Interviewer: An arginine on a strand, close to an acidic helix, marks this site on a Tc1-like transposase DDE domain-containing protein from Cystobacterineae. The binder is a nanobody, with both chains numbered sequentially.

Target: MLLVMDSTVLRWFPPLRAVWAPVGEQALVKITGENAKRTLWGAINPRTGRRVVMATRRGRQEDFMAFLRALRAAYPGRPLLLVLDRASCHTAQKSQRLAARLGIHLVLLPKQRSELNCMDHLWRPLKQHVSANRQYPTVEQHVDAAIQWVLGLSPQDALRKAGCLAEGFWLRDLLEKFWRLT

Starting nanobody: QVQLQESGGGLVQAGGSLRLSCAASGRTLSIGGMGWFRQAPGKEREFVAAINWIDDYIKYVDSVKGRFTISRDNSKNTVYLEMNSLKPEDTAVYYCGARSFQRSYTLTEKNVAYWGQGTQVTVSS

In silico complex, binder last:
Amino acid sequence: MLLVMDSTVLRWFPPLRAVWAPVGEQALVKITGENAKRTLWGAINPRTGRRVVMATRRGRQEDFMAFLRALRAAYPGRPLLLVLDRASCHTAQKSQRLAARLGIHLVLLPKQRSELNCMDHLWRPLKQHVSANRQYPTVEQHVDAAIQWVLGLSPQDALRKAGCLAEGFWLRDLLEKFWRLT
Amino acid sequence: QVQLQESGGGLVQAGGSLRLSCAASGRTLSIGGMGWFRQAPGKEREFVAAINWIDDYIKYVDSVKGRFTISRDNSKNTVYLEMNSLKPEDTAVYYCGARSFQRSYTLTEKNVAYWGQGTQVTVSS
């Protein structure tokens, strides 16, 4: 089964009255590591449009490895081919060993070719629809809204927004030749 | 399919302590978070505490902060609620709930995929 994954950062922008204070006064809310941001992990099946998403406090190697386990849980008993960008956490020996143990084959995209990552194409419309011009009481509510948006897309809308239906989609020939074997 | 089994409820005097347990069985790899809700007589079920199964992020309702502690034992697929300095207003049926990792980041009543049967906690004055 072919999957394409990426991650993005979702930030918390508290209301101005909560963080603004006159000189000599303390703001009502401080931005901390716990409330400032979350990492949203996502994988799309470019044939079916199915998505798997998971959020974490950070984007470290341990969090990537947790996402590999989440993919295995979402697709039990199936060999997985996972297309992703180059990153140190993706190439690390611990990550490679875990992927092998889980039956997940990692395929690293060429450097500086992020346009090939169809999962990455969902982040701009996600941020436009969920994040832009919106205030959330917490970063967790922002992340929950983002998760619901990604999962709420129809398969066709997800594929279209990800660019998987485009004539020049680079995985098209692979998807057309092997869809009958699965 | 995930089954949740609560234990540890009972009757205690005000100021006392109880420890609730919730053991998960079945397809537990799908669990993204677990936590506790409670329902007092004549009231709606309310959130108490949750732990994110992926990154160990913990959240409490304000009324229990400093008195209740949520924790987990990954080797046993079990979540605990240590309840200290119990008050009569803590009297309720306590429910364990679990959510899928891919449906949400927070635990809310709407996104609970699996519920336990509930365990009674009664705090006498």
């Amino acid at each position: 089964m072919l999957l394409v994954m990426d991650s993005t950062v979702l930030r918390w922008f508290p209301p101005l009255r909560a963080v603004w204070a006159p000189v000599g006064e303390q703001a009502l809310v401080k931005i901390t590591g716990e409330n400032a941001k979350r990492t949203l992990w996502g994988a799309i099946n470019p044939r079916t449009g199915r998505r798997v998403v998971m959020a974490t406090r950070r984007g470290r190697q341990e969090d990537f490895m947790a996402f590999l386990r989440a993919l295995r849980a979402a697709y039990p008993g199936r060999p997985l081919l996972l297309v992703l960008d180059r990153a140190s956490c993706h190439t690390a020996q611990k990550s490679q060993r875990l992927a092998a143990r889980l039956g997940i084959h990692l395929v690293l995209l060429p450097k500086q070719r992020s346009e090939l990552n169809c999962m990455d194409h969902l982040w701009r419309p996600l941020k436009q629809h969920v994040s832009a011009n919106r205030q959330y009481p917490t970063v967790e509510q922002h992340v929950d809204a983002a998760i619901q948006w990604v999962l709420g897309l129809s398969p066709q809308d997800a594929l279209r927004k990800a660019g998987c239906l485009a004539e020049g989609f680079w995985l098209r020939d692979l998807l057309e030749k092997f869809w009958r074997l699965t | 399919q995930v089954q949740l089994q609560e234990s540890g409820g009972g009757l205690v005097q005000a100021g006392g302590s109880l420890r609730l347990s919730c053991a998960a069985s079945g397809r537990t790899l799908s669990i993204g978070g677990m936590g506790w809700f409670r329902q007092a007589p004549g009231k709606e079920r309310e959130f108490v505490a949750a732990i994110n199964w992926i990154d160990d992020y913990i959240k409490y309702v304000d009324s229990v902060k400093g008195r209740f502690t949520i924790s987990r034992d990954n080797s046993k697929n079990t979540v605990y609620l240590e309840m200290n300095s119990l008050k009569p207003e803590d009297t309720a049926v306590y429910y364990c709930g679990a959510r899928s990792f891919q449906r949400s980041y927070t635990l809310t009543e709407k996104n609970v995929a699996y519920w336990g049967q509930g365990t009674q906690v009664t705090v006498s004055s």

Designer: Every structure and binding effect here is predicted, and none is measured.

Interviewer: The binder's Y105, in CDR3, lies against target R38, A55, E140 and V143, hydrogen-bonding to R38 and, through its backbone, D144. What does Y105R do to engagement?

Designer: Probably much weaker engagement, so the starting sequence remains the working design. No reliable pose emerges, perhaps because a positive charge sits badly beside target R38.

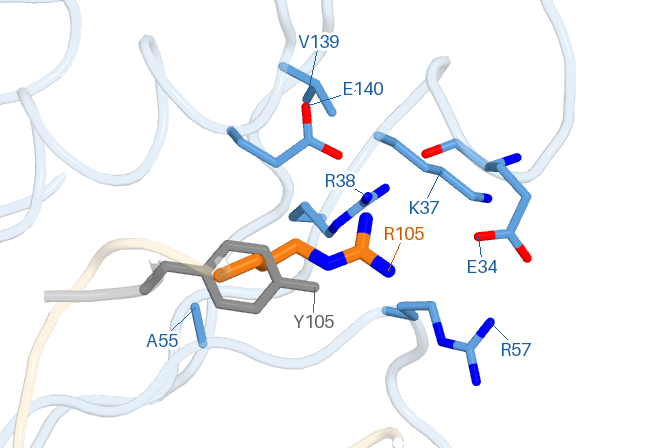
Y105R overlaid on the earlier pose, with the old side chain gray, the new one orange and target residues, including R38 and E140, blue. Here and below, any dashes link polar atoms that lie close in one sampled model; the text follows the consensus of the predictions, so the two can differ.

Interviewer: The backbone of binder R103 hydrogen-bonds to target Q148. Does R103G improve recognition?

Designer: No, predicted recognition is about the same, and arginine stays. Glycine only grazes target I147 and L151, and the long side chain seems to add little.

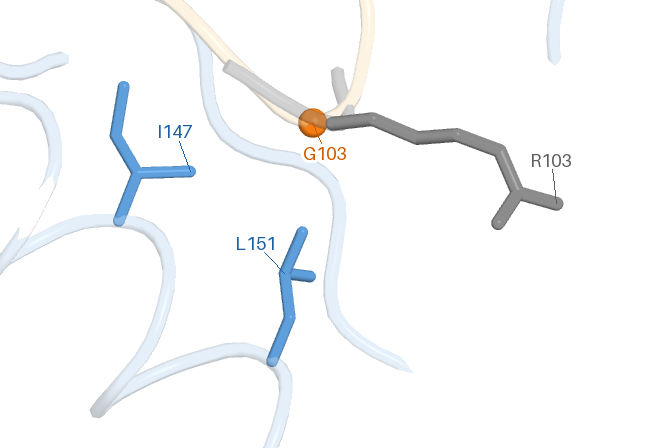
R103G beside target I147 and L151.

Interviewer: Binder S100, in CDR3, has no stable target contact. Does S100D leave binding unchanged?

Designer: No, predicted binding goes up, and S100D joins the working design. Aspartate has no stable contact either, although binder Y57 now meets target E34. The effect may be indirect, through loop shape or charge.

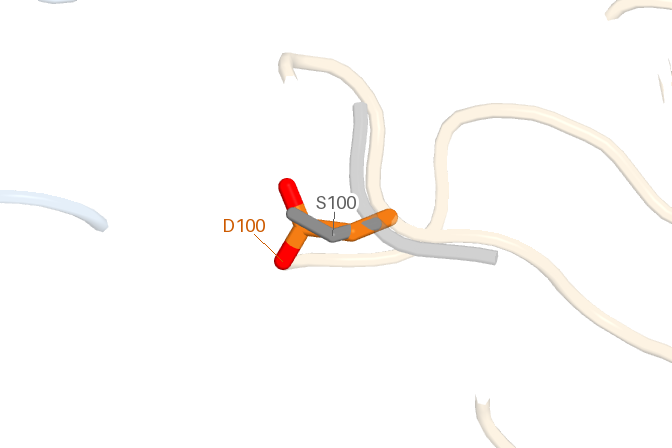
S100D, with no target residue near enough to draw.

Interviewer: Binder D55, in CDR2, rests on target T56 and R57, with hydrogen bonds from its backbone to R57 and to R57's backbone. Does D55E reduce affinity?

Designer: No, computed affinity seems steady, and aspartate stays. Glutamate gains a salt bridge with target R57 but approaches the negative D63. Its own backbone bond disappears, as do binder Y57's contacts with target E34 and E140, so gains and losses may cancel.

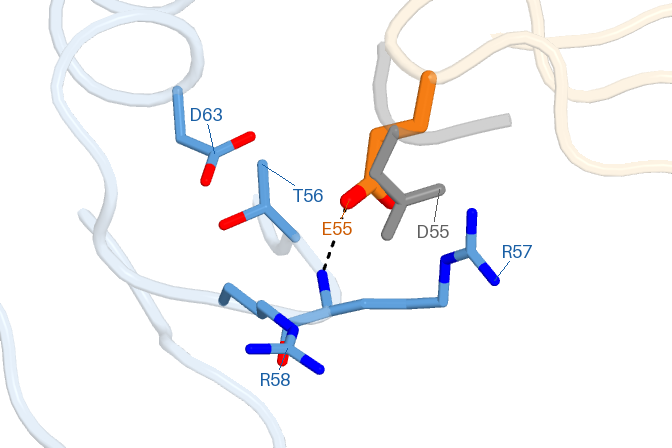
D55E beside target T56, R57 and D63.

Interviewer: Binder F101 lies against target M54 and A70, while Y105 bonds to target R38. How do you rate F101Y/Y105N?

Designer: Very harmful, most likely, and it is dropped. There is no dependable pose. Asparagine may be too small to replace the ring, but either substitution could be responsible.

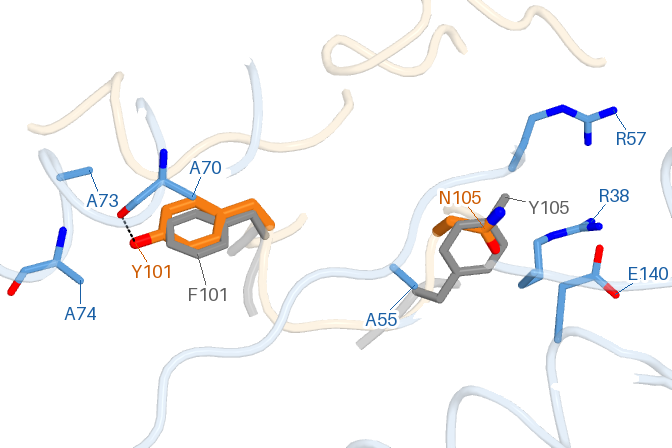
F101Y/Y105N with target R38, A70, A73 and E140.

Interviewer: Binder S104 skims target D144 and I147, next to Y105 in its niche by target R38. Your verdict on S104F/Y105L?

Designer: Detrimental, by prediction, and not kept. Phenylalanine meets target D144 and Q148. Leucine preserves the packing partners but loses the R38 hydrogen bond, and binder D55 loses its bonds to target R57. Those polar losses may contribute.

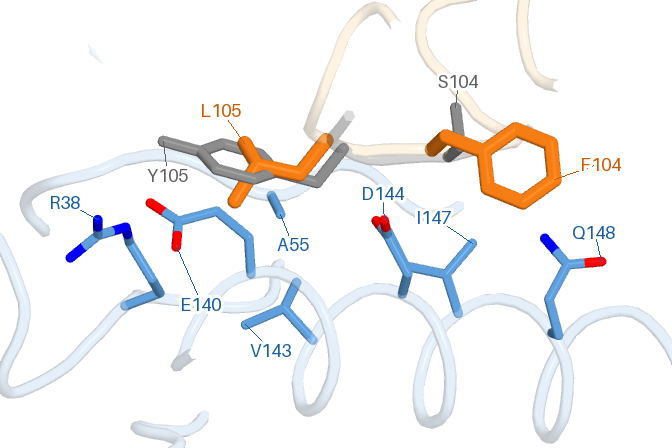
S104F/Y105L with target R38, V143, D144 and Q148.

Interviewer: F101W/Y105E replaces the binder rings touching target M54 and A70, and R38 and E140, respectively. What happens to engagement?

Designer: Probably far weaker engagement, so both original rings stay. No convincing pose forms. Glutamate might be repelled by target E140, or tryptophan might be too bulky.

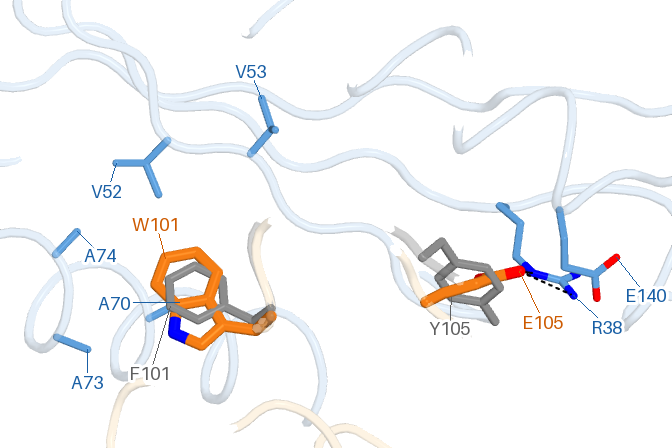
F101W/Y105E with target R38, A70, A73 and E140.

Interviewer: Does S104F alone, replacing that light touch on target D144 and I147, improve recognition?

Designer: No, modelled recognition worsens, and serine stays. The ring adds packing against target D144 and Q148, but may shield these polar groups from water. The loss with S104F/Y105L therefore cannot simply be blamed on leucine.

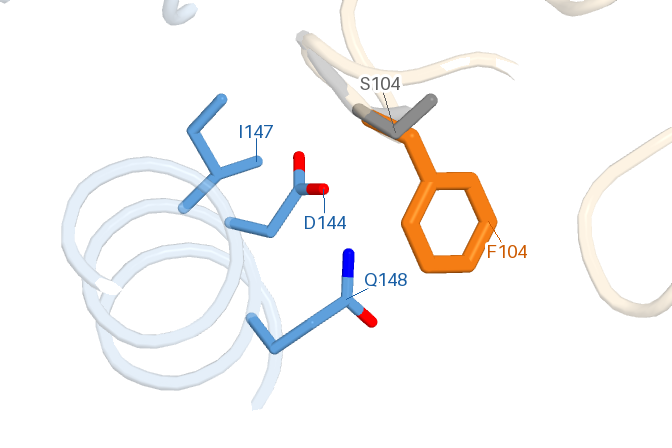
S104F beside target D144, I147 and Q148.

Interviewer: Binder Q102 touches target V53, while T106 touches target E140 and D144 and hydrogen-bonds to the latter. Does Q102N/T106S leave binding unchanged?

Designer: No, expected binding rises, and both enter the working design. Asparagine bonds to the backbone of target V53 and nestles against V52 and L151. Serine gives up packing but keeps the D144 bonds. The shorter amide may suit the strand better, though neither substitution is isolated.

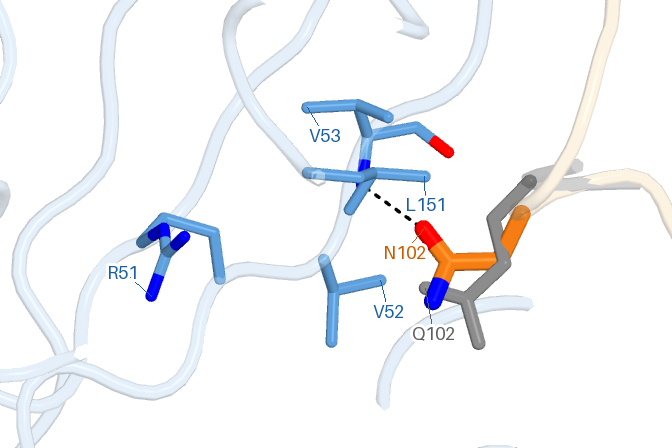
Q102N with target V52, V53 and L151.

Interviewer: Binder L29, in CDR1, just reaches target A73. Does L29V reduce affinity?

Designer: No, predicted affinity seems steady, and the working design is unchanged. Valine sits more firmly on A73, apparently to little benefit.

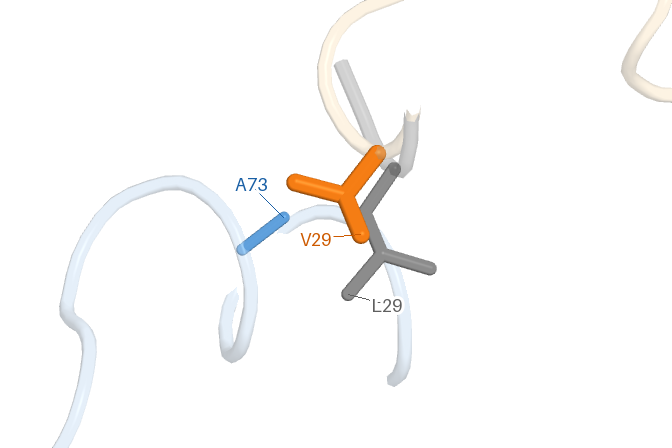
L29V beside target A73.

Interviewer: Binder D55 bonds to target R57, and S104 brushes target D144 and I147. How do you rate D55H/S104I?

Designer: Most likely very harmful, so it is discarded. Without a trustworthy pose, I can only suggest disrupted R57 bonds or crowding near D144.

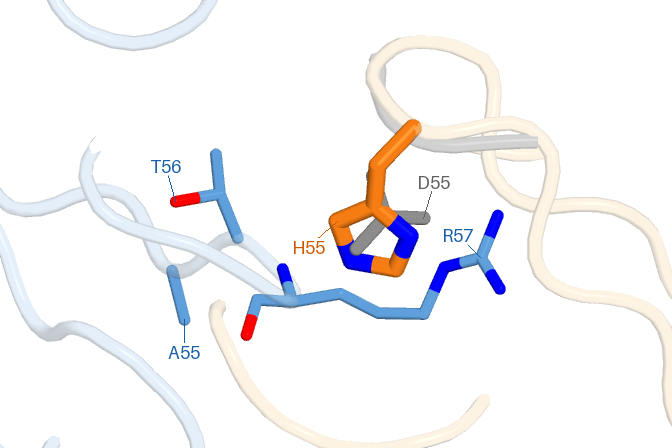
D55H overlaid on the earlier pose, with target A55, T56 and R57.

Interviewer: Binder I54, in CDR2, leans on target M54. Verdict on I54L?

Designer: Predicted to be detrimental, so isoleucine stays. Leucine also touches M54, and the contacts don't explain the difference.

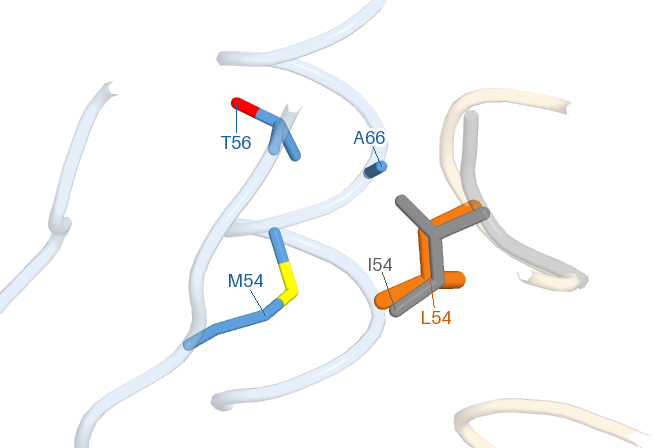
I54L with target M54, T56 and A66.

Interviewer: Binder L29 grazes target A73, and R103 now only skims target I147 and L151. What do you predict for L29D/R103S?

Designer: Probably stronger engagement, and both are carried forward. Aspartate settles against A73, while serine's contacts stay faint. Binder F101 trades target M54 for A73 and A74, and binder N102 adds a bond to target R51's backbone. CDR3 may seat better, but the credit cannot be divided.

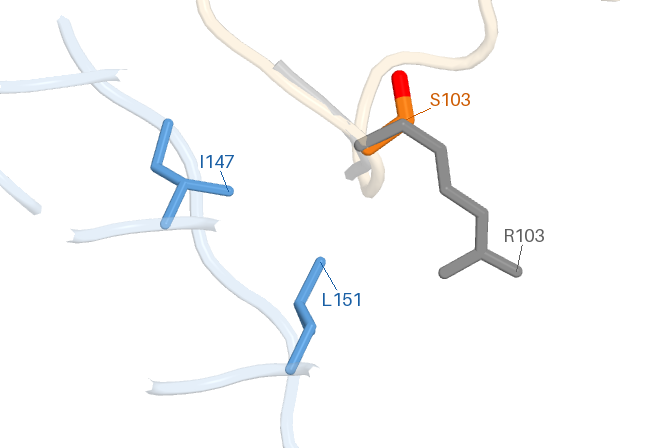
R103S beside target I147 and L151.

Interviewer: Binder Y57 lies against target R57 and E140, bonding to E140, while F101 covers target A70, A73 and A74. Does Y57R/F101M improve recognition?

Designer: No, predicted recognition worsens sharply, and neither is kept. The new arginine forms a salt bridge with target E34 but approaches the target's positive R38 and R57. Methionine retains only A70, and binder D29 and D55 lose contacts. Repulsion and lost packing may both matter.

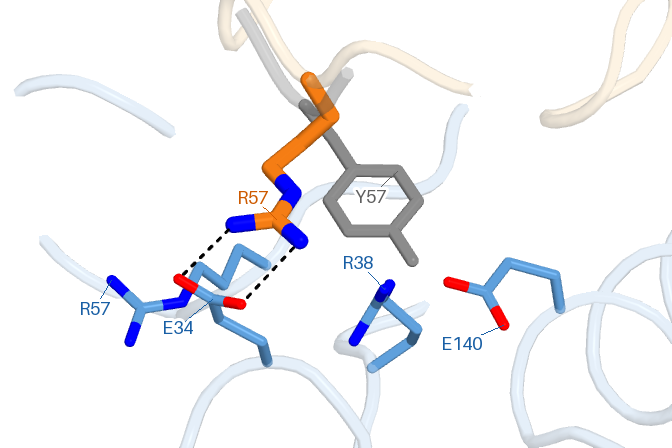
Y57R with target E34, R38, R57 and E140.

Interviewer: Binder R27 bonds to the backbone of target A73, and D55 to that of target R57. Does R27H/D55G leave binding unchanged?

Designer: No, computed binding falls steeply, so the working design stands. No reliable pose remains, possibly because CDR1 and CDR2 lose attachment points together.

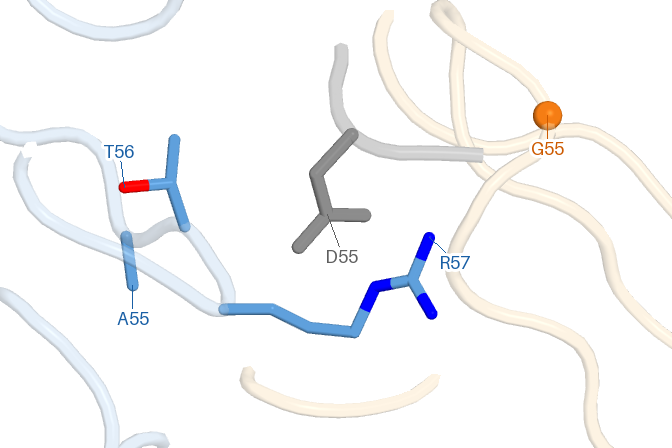
D55G overlaid on the earlier pose, with target A55, T56 and R57.

Interviewer: Binder Y57 and Y105 hydrogen-bond to target E140 and R38, respectively. Does Y57F/Y105F reduce affinity?

Designer: Yes, predicted affinity drops greatly, and both tyrosines stay. The rings keep their packing partners, but both hydroxyl bonds vanish. Binder D55 also exchanges its target T56 contact for a salt bridge with R57. At least one hydroxyl appears important.

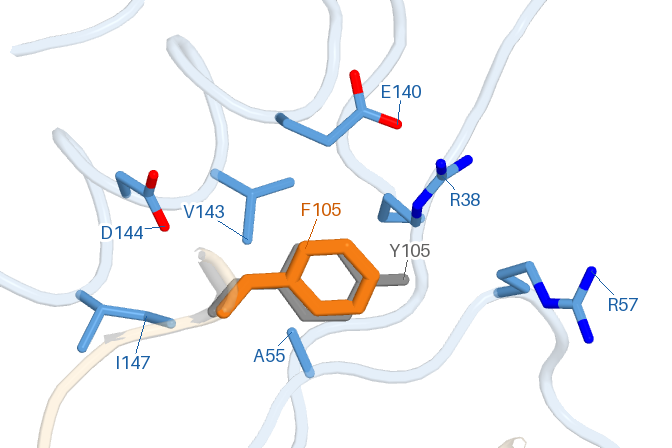
Y105F with target R38, A55, E140 and V143.

Interviewer: Which design comes out best overall?

Designer: The one carrying L29D/S100D/Q102N/R103S/T106S, with a confidently modelled interface and far better predicted binding than the start.

Its sequence: QVQLQESGGGLVQAGGSLRLSCAASGRTDSIGGMGWFRQAPGKEREFVAAINWIDDYIKYVDSVKGRFTISRDNSKNTVYLEMNSLKPEDTAVYYCGARDFNSSYSLTEKNVAYWGQGTQVTVSS

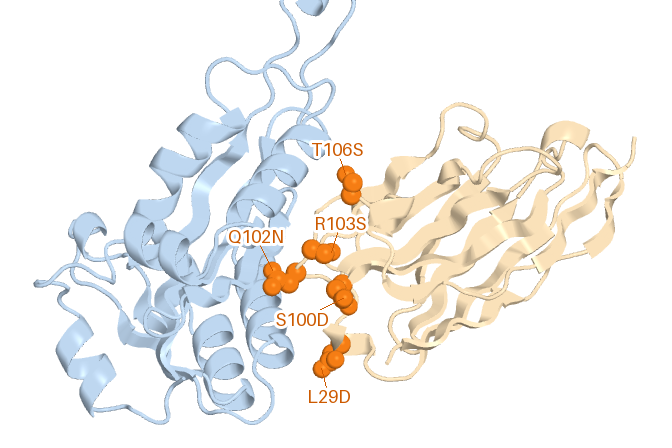
The final complex, with the target pale blue, the binder pale orange and side chains that differ from the start as orange spheres.

Interviewer: What does this target want from a binder?

Designer: The predictions favor tyrosines at binder 57 and 105, offering both rings and hydrogen bonds to the charged patch around target R38 and E140. Binder F101 suits the helical alanines, and I54 suits target M54. Binder R27, D55 and N102 supply polar groups for the target's backbone, while a small hydroxyl residue at 106 holds target D144.

They also favor aspartate at binder 100 and, as a pair, D29 with S103. They argue against phenylalanine at 104, leucine at 54, new positive charge beside target R38, and removing both tyrosine hydroxyls.